# Designing a nanobody against the ribonuclease P protein component

The target is the ribonuclease P protein component from Actinomycetes.

Target sequence: MLLPRVNRLRSSDEIREVVNKGKRISSKLATLHYLPAETNRFAIVVSKAVGGAVVRNQVKRRLRAVLSGQTTHSPSISGVVRVRPGANRMSYQQVDSQIVEILEQIR

Starting nanobody, numbered sequentially along its chain: EVQLVESGGGLVQAGGSLRLFCAASGFTVSDYWTAWLRQAPGKRREWVALIWSDGSTYYADSVKDRFTISRDNAKNTVSLQMNSLKPEDTAIYFCARIGTGGTILWGQGTQVTVSS

Computed backbone of the complex, before any changes:
């Protein structure tokens, strides 16, 4: 089965630059760090406090699905989404609303 | 028509200064993020400076403390003051508007050449 994928920010140097120099927006779900980019690319960082590897990967997959549905409404960015503990206990709708809340603050 | 037009490029001696201008038409420049990028021959386009809609700024490490981005809302322009120019600053400089929906509006570019 093919699933849609959010474009990935993969370089550790790029991730560090976004975290160190980018703007920040926080919600109950996550903190977004971002810089402008020619195309939307995201890295999703899930701490071990969220759960084991299977749980963390499930959270990442859900966030990528939500982001792919929402990024057409925001400026083009390189973003690092740092997921807070407790994200694994949120419903899809709660995750979606939190992402919308974050993206609406990108100005 | 929505567009960006760059001006102010040219030839300058190393150590000199230039000021680039980016004139926006068809939209209000302060509603968007505006950036300067540059591309030297054989190299990838790189981000030089950015001004967010709230007026905060970002600079690449290679130009920090030498270049200053600013916005004139009355004239609907963004400018880049480039001081202490080096030969490695030689490039085509592009003004870009970063907008919603993942679109970027590009200017045509202006050549900057820094001779030793």
């Amino acid at each position: 089965m093919l699933l849609p994928r959010v474009n990935r920010l993969r370089s550790s140097d790029e991730i560090r630059e976004v975290v160190n120099k980018g703007k920040r927006i926080s919600s109950k779900l996550a903190t977004l760090h971002y810089l402008p980019a020619e195309t939307n690319r995201f890295a999703i960082v899930v701490s071990k406090a969220v759960g084991g590897a299977v749980v963390r990967n499930q959270v990442k997959r859900r966030l990528r699905a939500v982001l792919s549905g929402q990024t057409t409404h925001s400026p083009s960015i390189s973003g690092v989404v740092r997921v807070r503990p407790g994200a694994n206990r949120m419903s899809y709708q709660q995750v979606d609303s939190q992402i919308v809340e974050i993206l609406e603050q990108i100005r | 028509e929505v567009q960006l037009v760059e001006s102010g490029g040219g030839l300058v001696q190393a150590g000199g200064s230039l000021r680039l201008f980016c004139a926006a038409s068809g939209f209000t420049v302060s509603d968007y993020w505006t950036a300067w990028l540059r591309q030297a021959p054989g190299k990838r386009r790189e981000w030089v400076a950015l001004i967010w809609s709230d007026g905060s700024t970002y600079y690449a490490d290679s130009v920090k403390d030498r270049f200053t981005i600013s916005r004139d809302n009355a004239k609907n322009t963004v400018s880049l003051q480039m001081n202490s120019l080096k030969p490695e600053d030689t490039a085509i400089y592009f003004c870009a508007r970063i907008g919603t929906g993942g679109t970027i509006l590009w200017g045509q570019g202006t050549q900057v050449t820094v001779s030793s």

All structures and outcomes here come from computation, not experiment.

## S53T and T100R

Q: The binder's S53, in CDR2, hydrogen-bonds to the backbone of target R107, while T100, in CDR3, rests against target H73 and S74. Is S53T with T100R better, worse or a tie?

A: Better, by prediction, so this becomes the incumbent. T53 only grazes R107, but R100 adds contact with target P75 and hydrogen bonds to the backbone of target H73 and I106. Arginine's reach plausibly helps, though the two replacements are not separated.

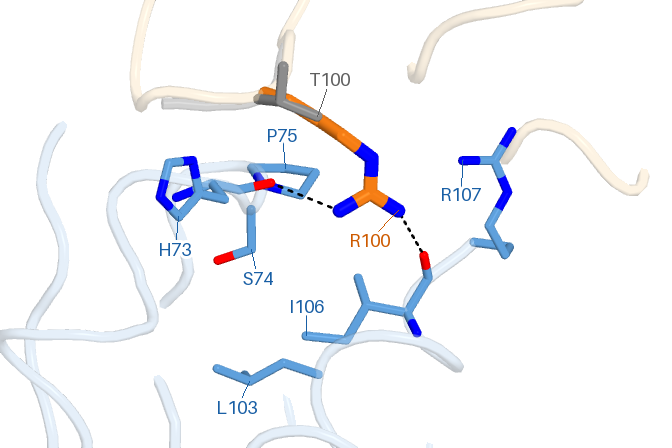
T100R, with the old side chain gray, the new one orange, and target residues including H73, P75 and I106 blue. Dashes in these pictures mark polar contacts in a single prediction; the text goes by what most predictions agree on, which may be fewer bonds.

## W33Q and Y58W

Q: W33, in CDR1, lies against target Y34, P36, P75, I77, I106 and R107. Y58, in CDR2, hydrogen-bonds to target E17 and touches K21 and L35. Do W33Q and Y58W leave binding better or worse than the incumbent's?

A: Far worse in the prediction, with no reliable pose. Glutamine probably cannot fill such a broad, largely nonpolar patch, and tryptophan lacks tyrosine's hydroxyl. Either could be responsible.

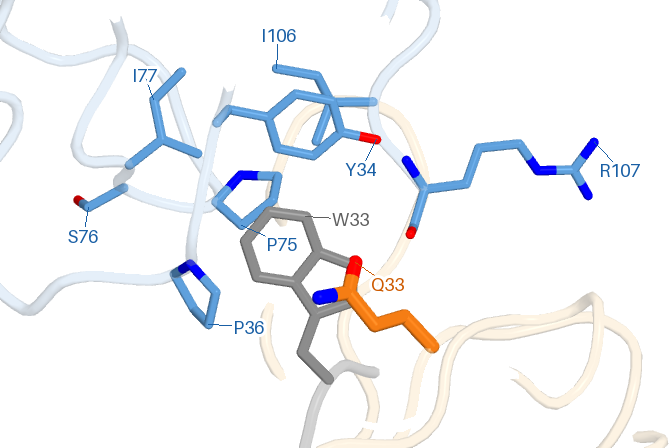
W33Q beside target Y34, P36, P75 and I77.

## W52Q and R100I

Q: W52, in CDR2, leans on target K23 and L35, and R100 bonds to the target backbone. Can I order W52Q with R100I without losing binding?

A: No, predicted binding drops sharply, and the model cannot place the binder confidently. Removing an aromatic face and a hydrogen-bond donor together may be too much.

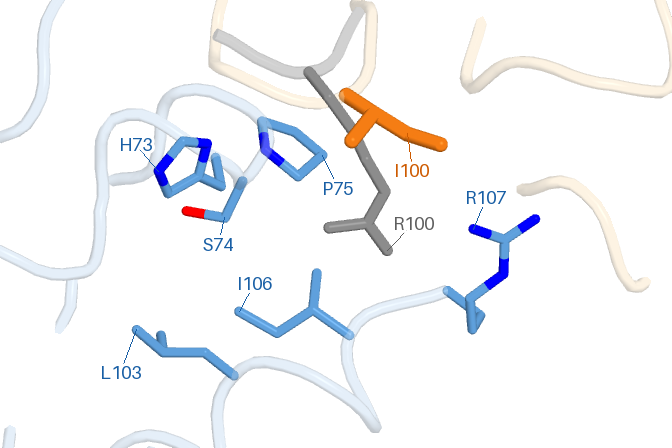
R100I laid onto the incumbent's pose, near target H73, P75 and I106.

## L50A and Y58E

Q: L50, in CDR2, touches target P36, and Y58 spans target E17, K21 and L35. How does L50A with Y58E rate: better, worse or tied?

A: Far worse, as modelled. A50 still meets P36, now joined by the binder's W52, but E58 keeps only K21. Losing the ring and bringing a negative charge near E17 are likely costs.

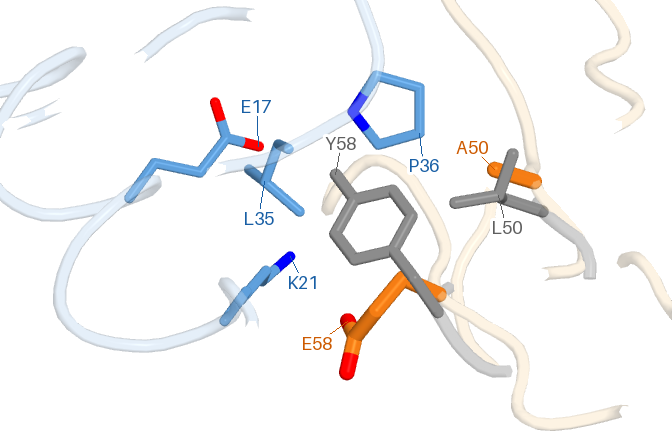
Y58E and L50A with target E17, K21, L35 and P36.

## S56D and G101K

Q: S56, in CDR2, hydrogen-bonds to target K23, and G101, in CDR3, pairs backbone to backbone with target S74. Do S56D and G101K strengthen or weaken binding?

A: Neither; predicted binding is about equal, and the incumbent stays. D56 forms a salt bridge with K23, K101 keeps the backbone bond, and W52 gains target Y34 and P36. The binder's D54 already pairs with K23, so a second acid may add little.

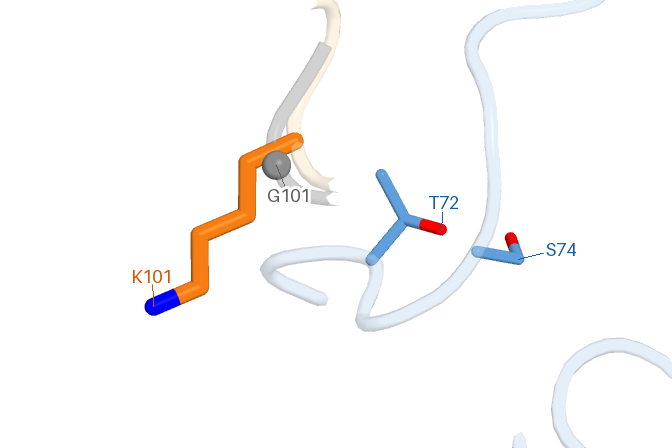
G101K near target T72 and S74.

## L50F and D54Y

Q: L50 sits on target P36, and D54, in CDR2, forms a salt bridge with target K23. Is L50F with D54Y safe to order?

A: No, binding is expected to drop. F50 stays on P36, while Y54 gives up the salt bridge and rests on target R107. The lost charge pair may matter, as may the added bulk at 50.

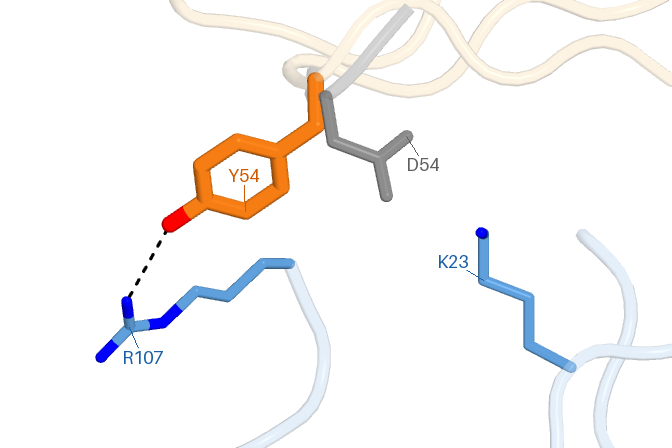
D54Y with target K23 and R107.

## Y58L and G101L

Q: Y58 contacts target E17, K21 and L35, and G101 bonds to target S74. Better, worse or a tie for Y58L with G101L?

A: Far worse, the model says. L58 retains only K21, and L101 touches target T72 but loses the S74 bond. The salt bridge from framework R45 to target E38 also goes. W52 gains target Y34 and P36, apparently too little to offset these losses.

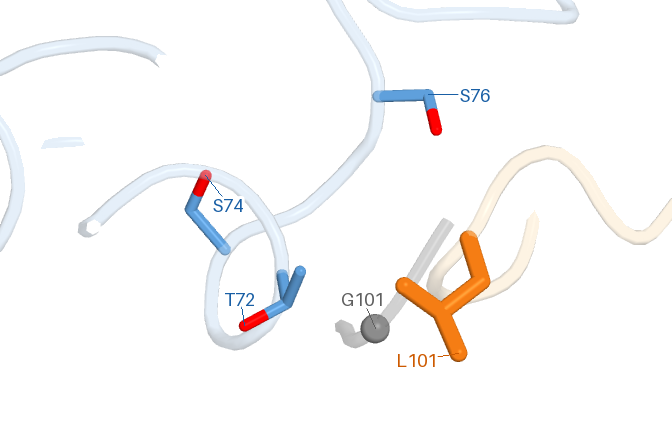
G101L among target T72, S74 and S76.

## W52Y and R100T

Q: W52 covers target K23 and L35, while R100 bonds to the backbone of target H73 and I106. Do W52Y and R100T improve on the incumbent or fall behind?

A: Neither; computed binding is about level, so the incumbent stands. Y52 trades L35 for target R107, T100 touches H73 and S74 without the hydrogen bonds, and Y58 loses target K21. A gain at one position might mask a loss at the other.

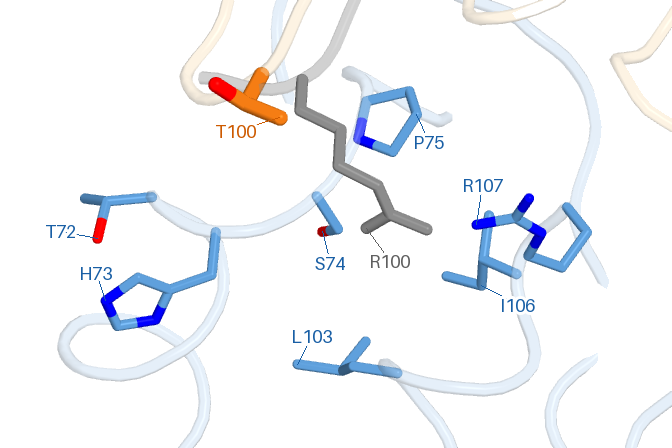
R100T near target H73, S74, P75 and I106.

## G99L and R100V

Q: G99, in CDR3, only brushes target S74, P75 and S76, while R100 lies along target H73 to P75. Can I order G99L with R100V and keep binding?

A: No, the prediction is weaker binding. L99 skims P75, and V100 hardly reaches H73 and P75. Valine's side chain cannot hydrogen-bond, and leucine seems to supply little in return.

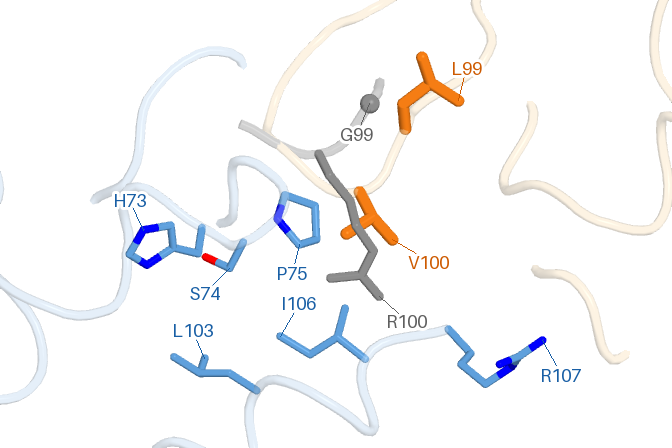
R100V and G99L near target H73, S74 and P75.

## Y59F and G101F

Q: Y59, in CDR2, bonds through its backbone to target K21, as G101 does to target S74. Is Y59F with G101F better, worse or tied?

A: A predicted tie, leaving the incumbent in place. Both bonds survive, probably because neither needs a side chain. F101 adds target H73 and the binder's G102 bonds to S74, while R100 loses its contact there.

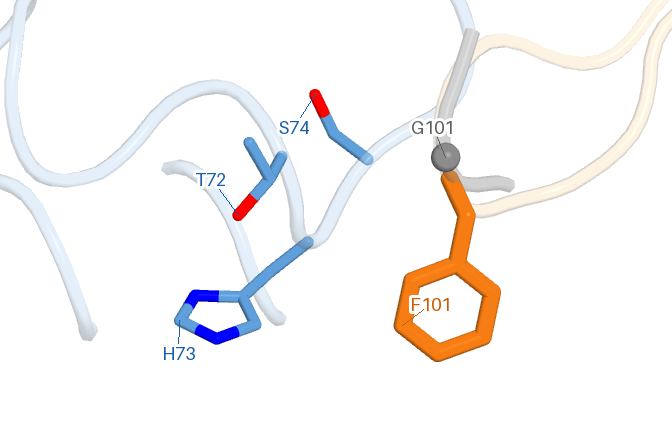
G101F beside target T72, H73 and S74.

## W52D and I104Y

Q: W52 rests on target K23 and L35, and the binder's I104, in CDR3, rests on target E38. Is binding better or worse with W52D and I104Y?

A: Much worse by prediction, and no dependable pose emerges. Aspartate could in principle pair with K23, but it offers no broad packing face. Tyrosine may also crowd position 104.

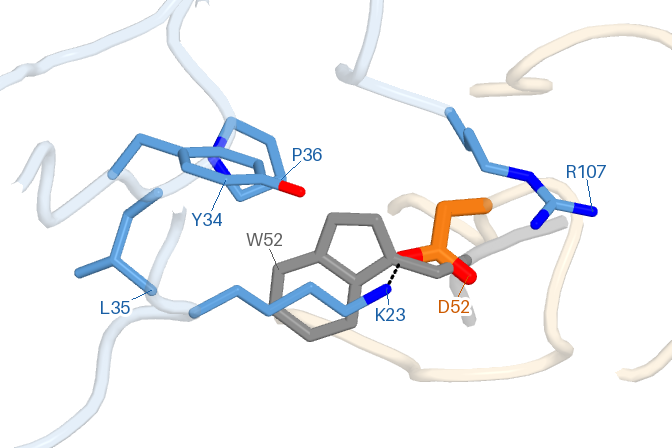
W52D near target K23, Y34, L35 and P36.

## L50D and G99S

Q: L50 meets target P36, and G99 has only glancing contact with target S74 to S76. Can I safely order L50D with G99S?

A: No, modelled binding falls steeply, and the pose is uncertain. Burying a charge against proline is probably costly, though the loop may also need glycine's flexibility.

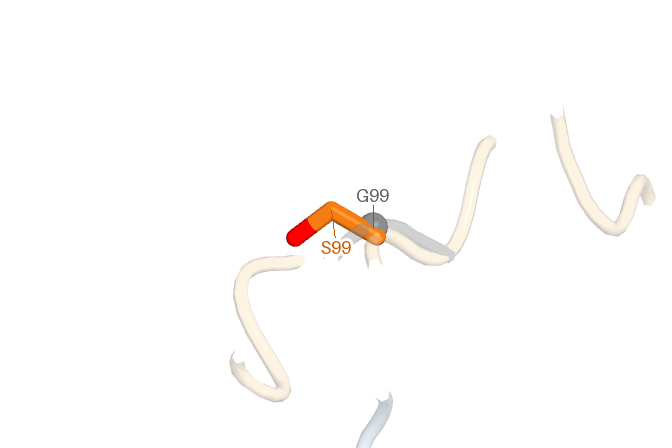
G99S laid onto the incumbent's pose, with no target residue close enough to draw.

## L50F and R100K

Q: L50 touches target P36, and R100 bonds to the backbone of target H73 and I106. Is L50F with R100K better, worse or a tie?

A: Worse, as computed. F50 adds target L35 and W52 picks up P36, but K100 touches only target S74. Positive charge alone seems not to reproduce arginine's bonds, although F50 has now appeared in two weaker variants and may share the blame.

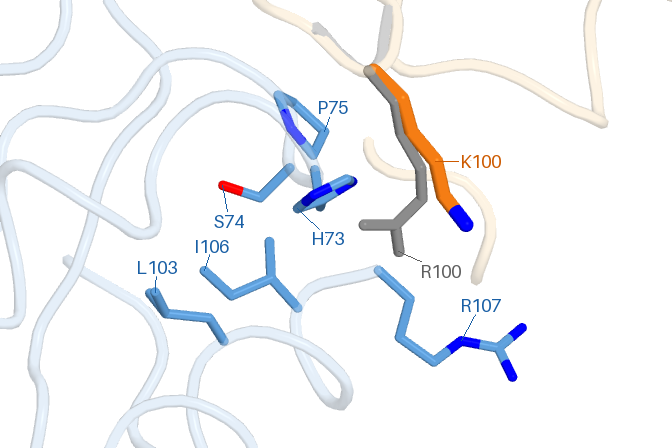
R100K near target H73, S74 and I106.

## W52Y and T103G

Q: W52 lies on target K23 and L35, while the binder's T103, in CDR3, has no consistent target contact. Do W52Y and T103G help or hurt binding?

A: They are predicted to help, and both enter the new incumbent. Y52 contacts target K23 and R107, and G103 makes no lasting contact. R100 gains hydrogen bonds to the backbone of target L103 and E104, and also packs against E104. Glycine may let CDR3 settle differently, but neither replacement is tested alone.

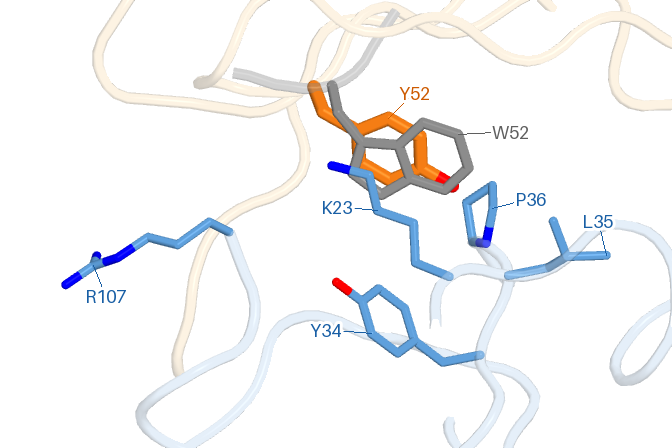
W52Y with target K23, L35 and R107.

## R100T and I104S

Q: R100 now bonds to the backbone of target H73, L103, E104 and I106, despite the like charge of target R107 nearby. The binder's I104 leans on target E38. Can I order R100T with I104S without losing binding?

A: No, expect a large drop. T100 just grazes target S74 and P75, and S104 has no stable contact. The binder's I98 loses P75, and its W106 loses E38. Shortening both side chains probably loosens the whole loop.

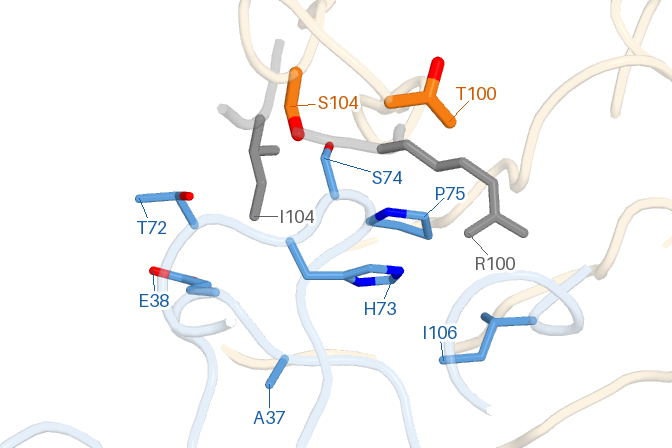
R100T and I104S with target E38, H73, S74 and P75.

## T53N and I104E

Q: T53 scarcely meets target R107, and the binder's I104 sits against target E38. Better, worse or tied for T53N with I104E?

A: Far worse, by prediction. N53 gains contact with R107 and Y58 with target P36, but the binder's E104 barely reaches E38. Framework W47 and W106 lose E38 too, and I98 loses target P75. Repulsion between the two glutamates is a likely cause.

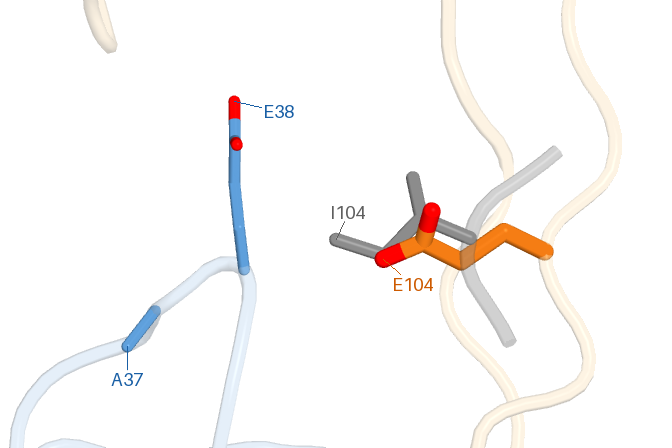
I104E beside target A37 and E38.

## The final design

The best design carries W52Y, S53T, T100R and T103G. It is predicted to bind far better than the starting nanobody, with a confidently modelled interface.

Final sequence: EVQLVESGGGLVQAGGSLRLFCAASGFTVSDYWTAWLRQAPGKRREWVALIYTDGSTYYADSVKDRFTISRDNAKNTVSLQMNSLKPEDTAIYFCARIGRGGGILWGQGTQVTVSS

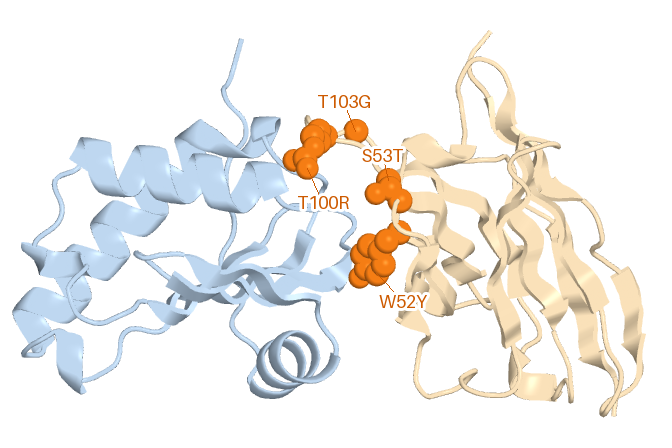
The final complex, with the target pale blue, the binder pale orange and the changed side chains as orange spheres.

## What this target wants

Because replacements come in pairs, these preferences are inferences. The predictions favor W33 on the target patch around Y34, P36 and P75, with leucine at 50 against P36. They favor an aromatic at 52, tyrosine in the best design, and Y58 spanning target E17, K21 and L35. Every variant replacing Y58 fares far worse.

Around these, the best design pairs the binder's D54 with target K23, D61 with K21, and R45 with E38. In CDR3, the predictions favor arginine at 100 for bonding to the target backbone, alongside glycine at 103, and isoleucine at 104 against target E38. Position 101 tolerates lysine or phenylalanine, both of which keep the backbone bond to target S74.

They argue against acids at binder positions 50, 52, 58 and 104, phenylalanine at 50, and trading the interface's aromatic rings for smaller polar side chains.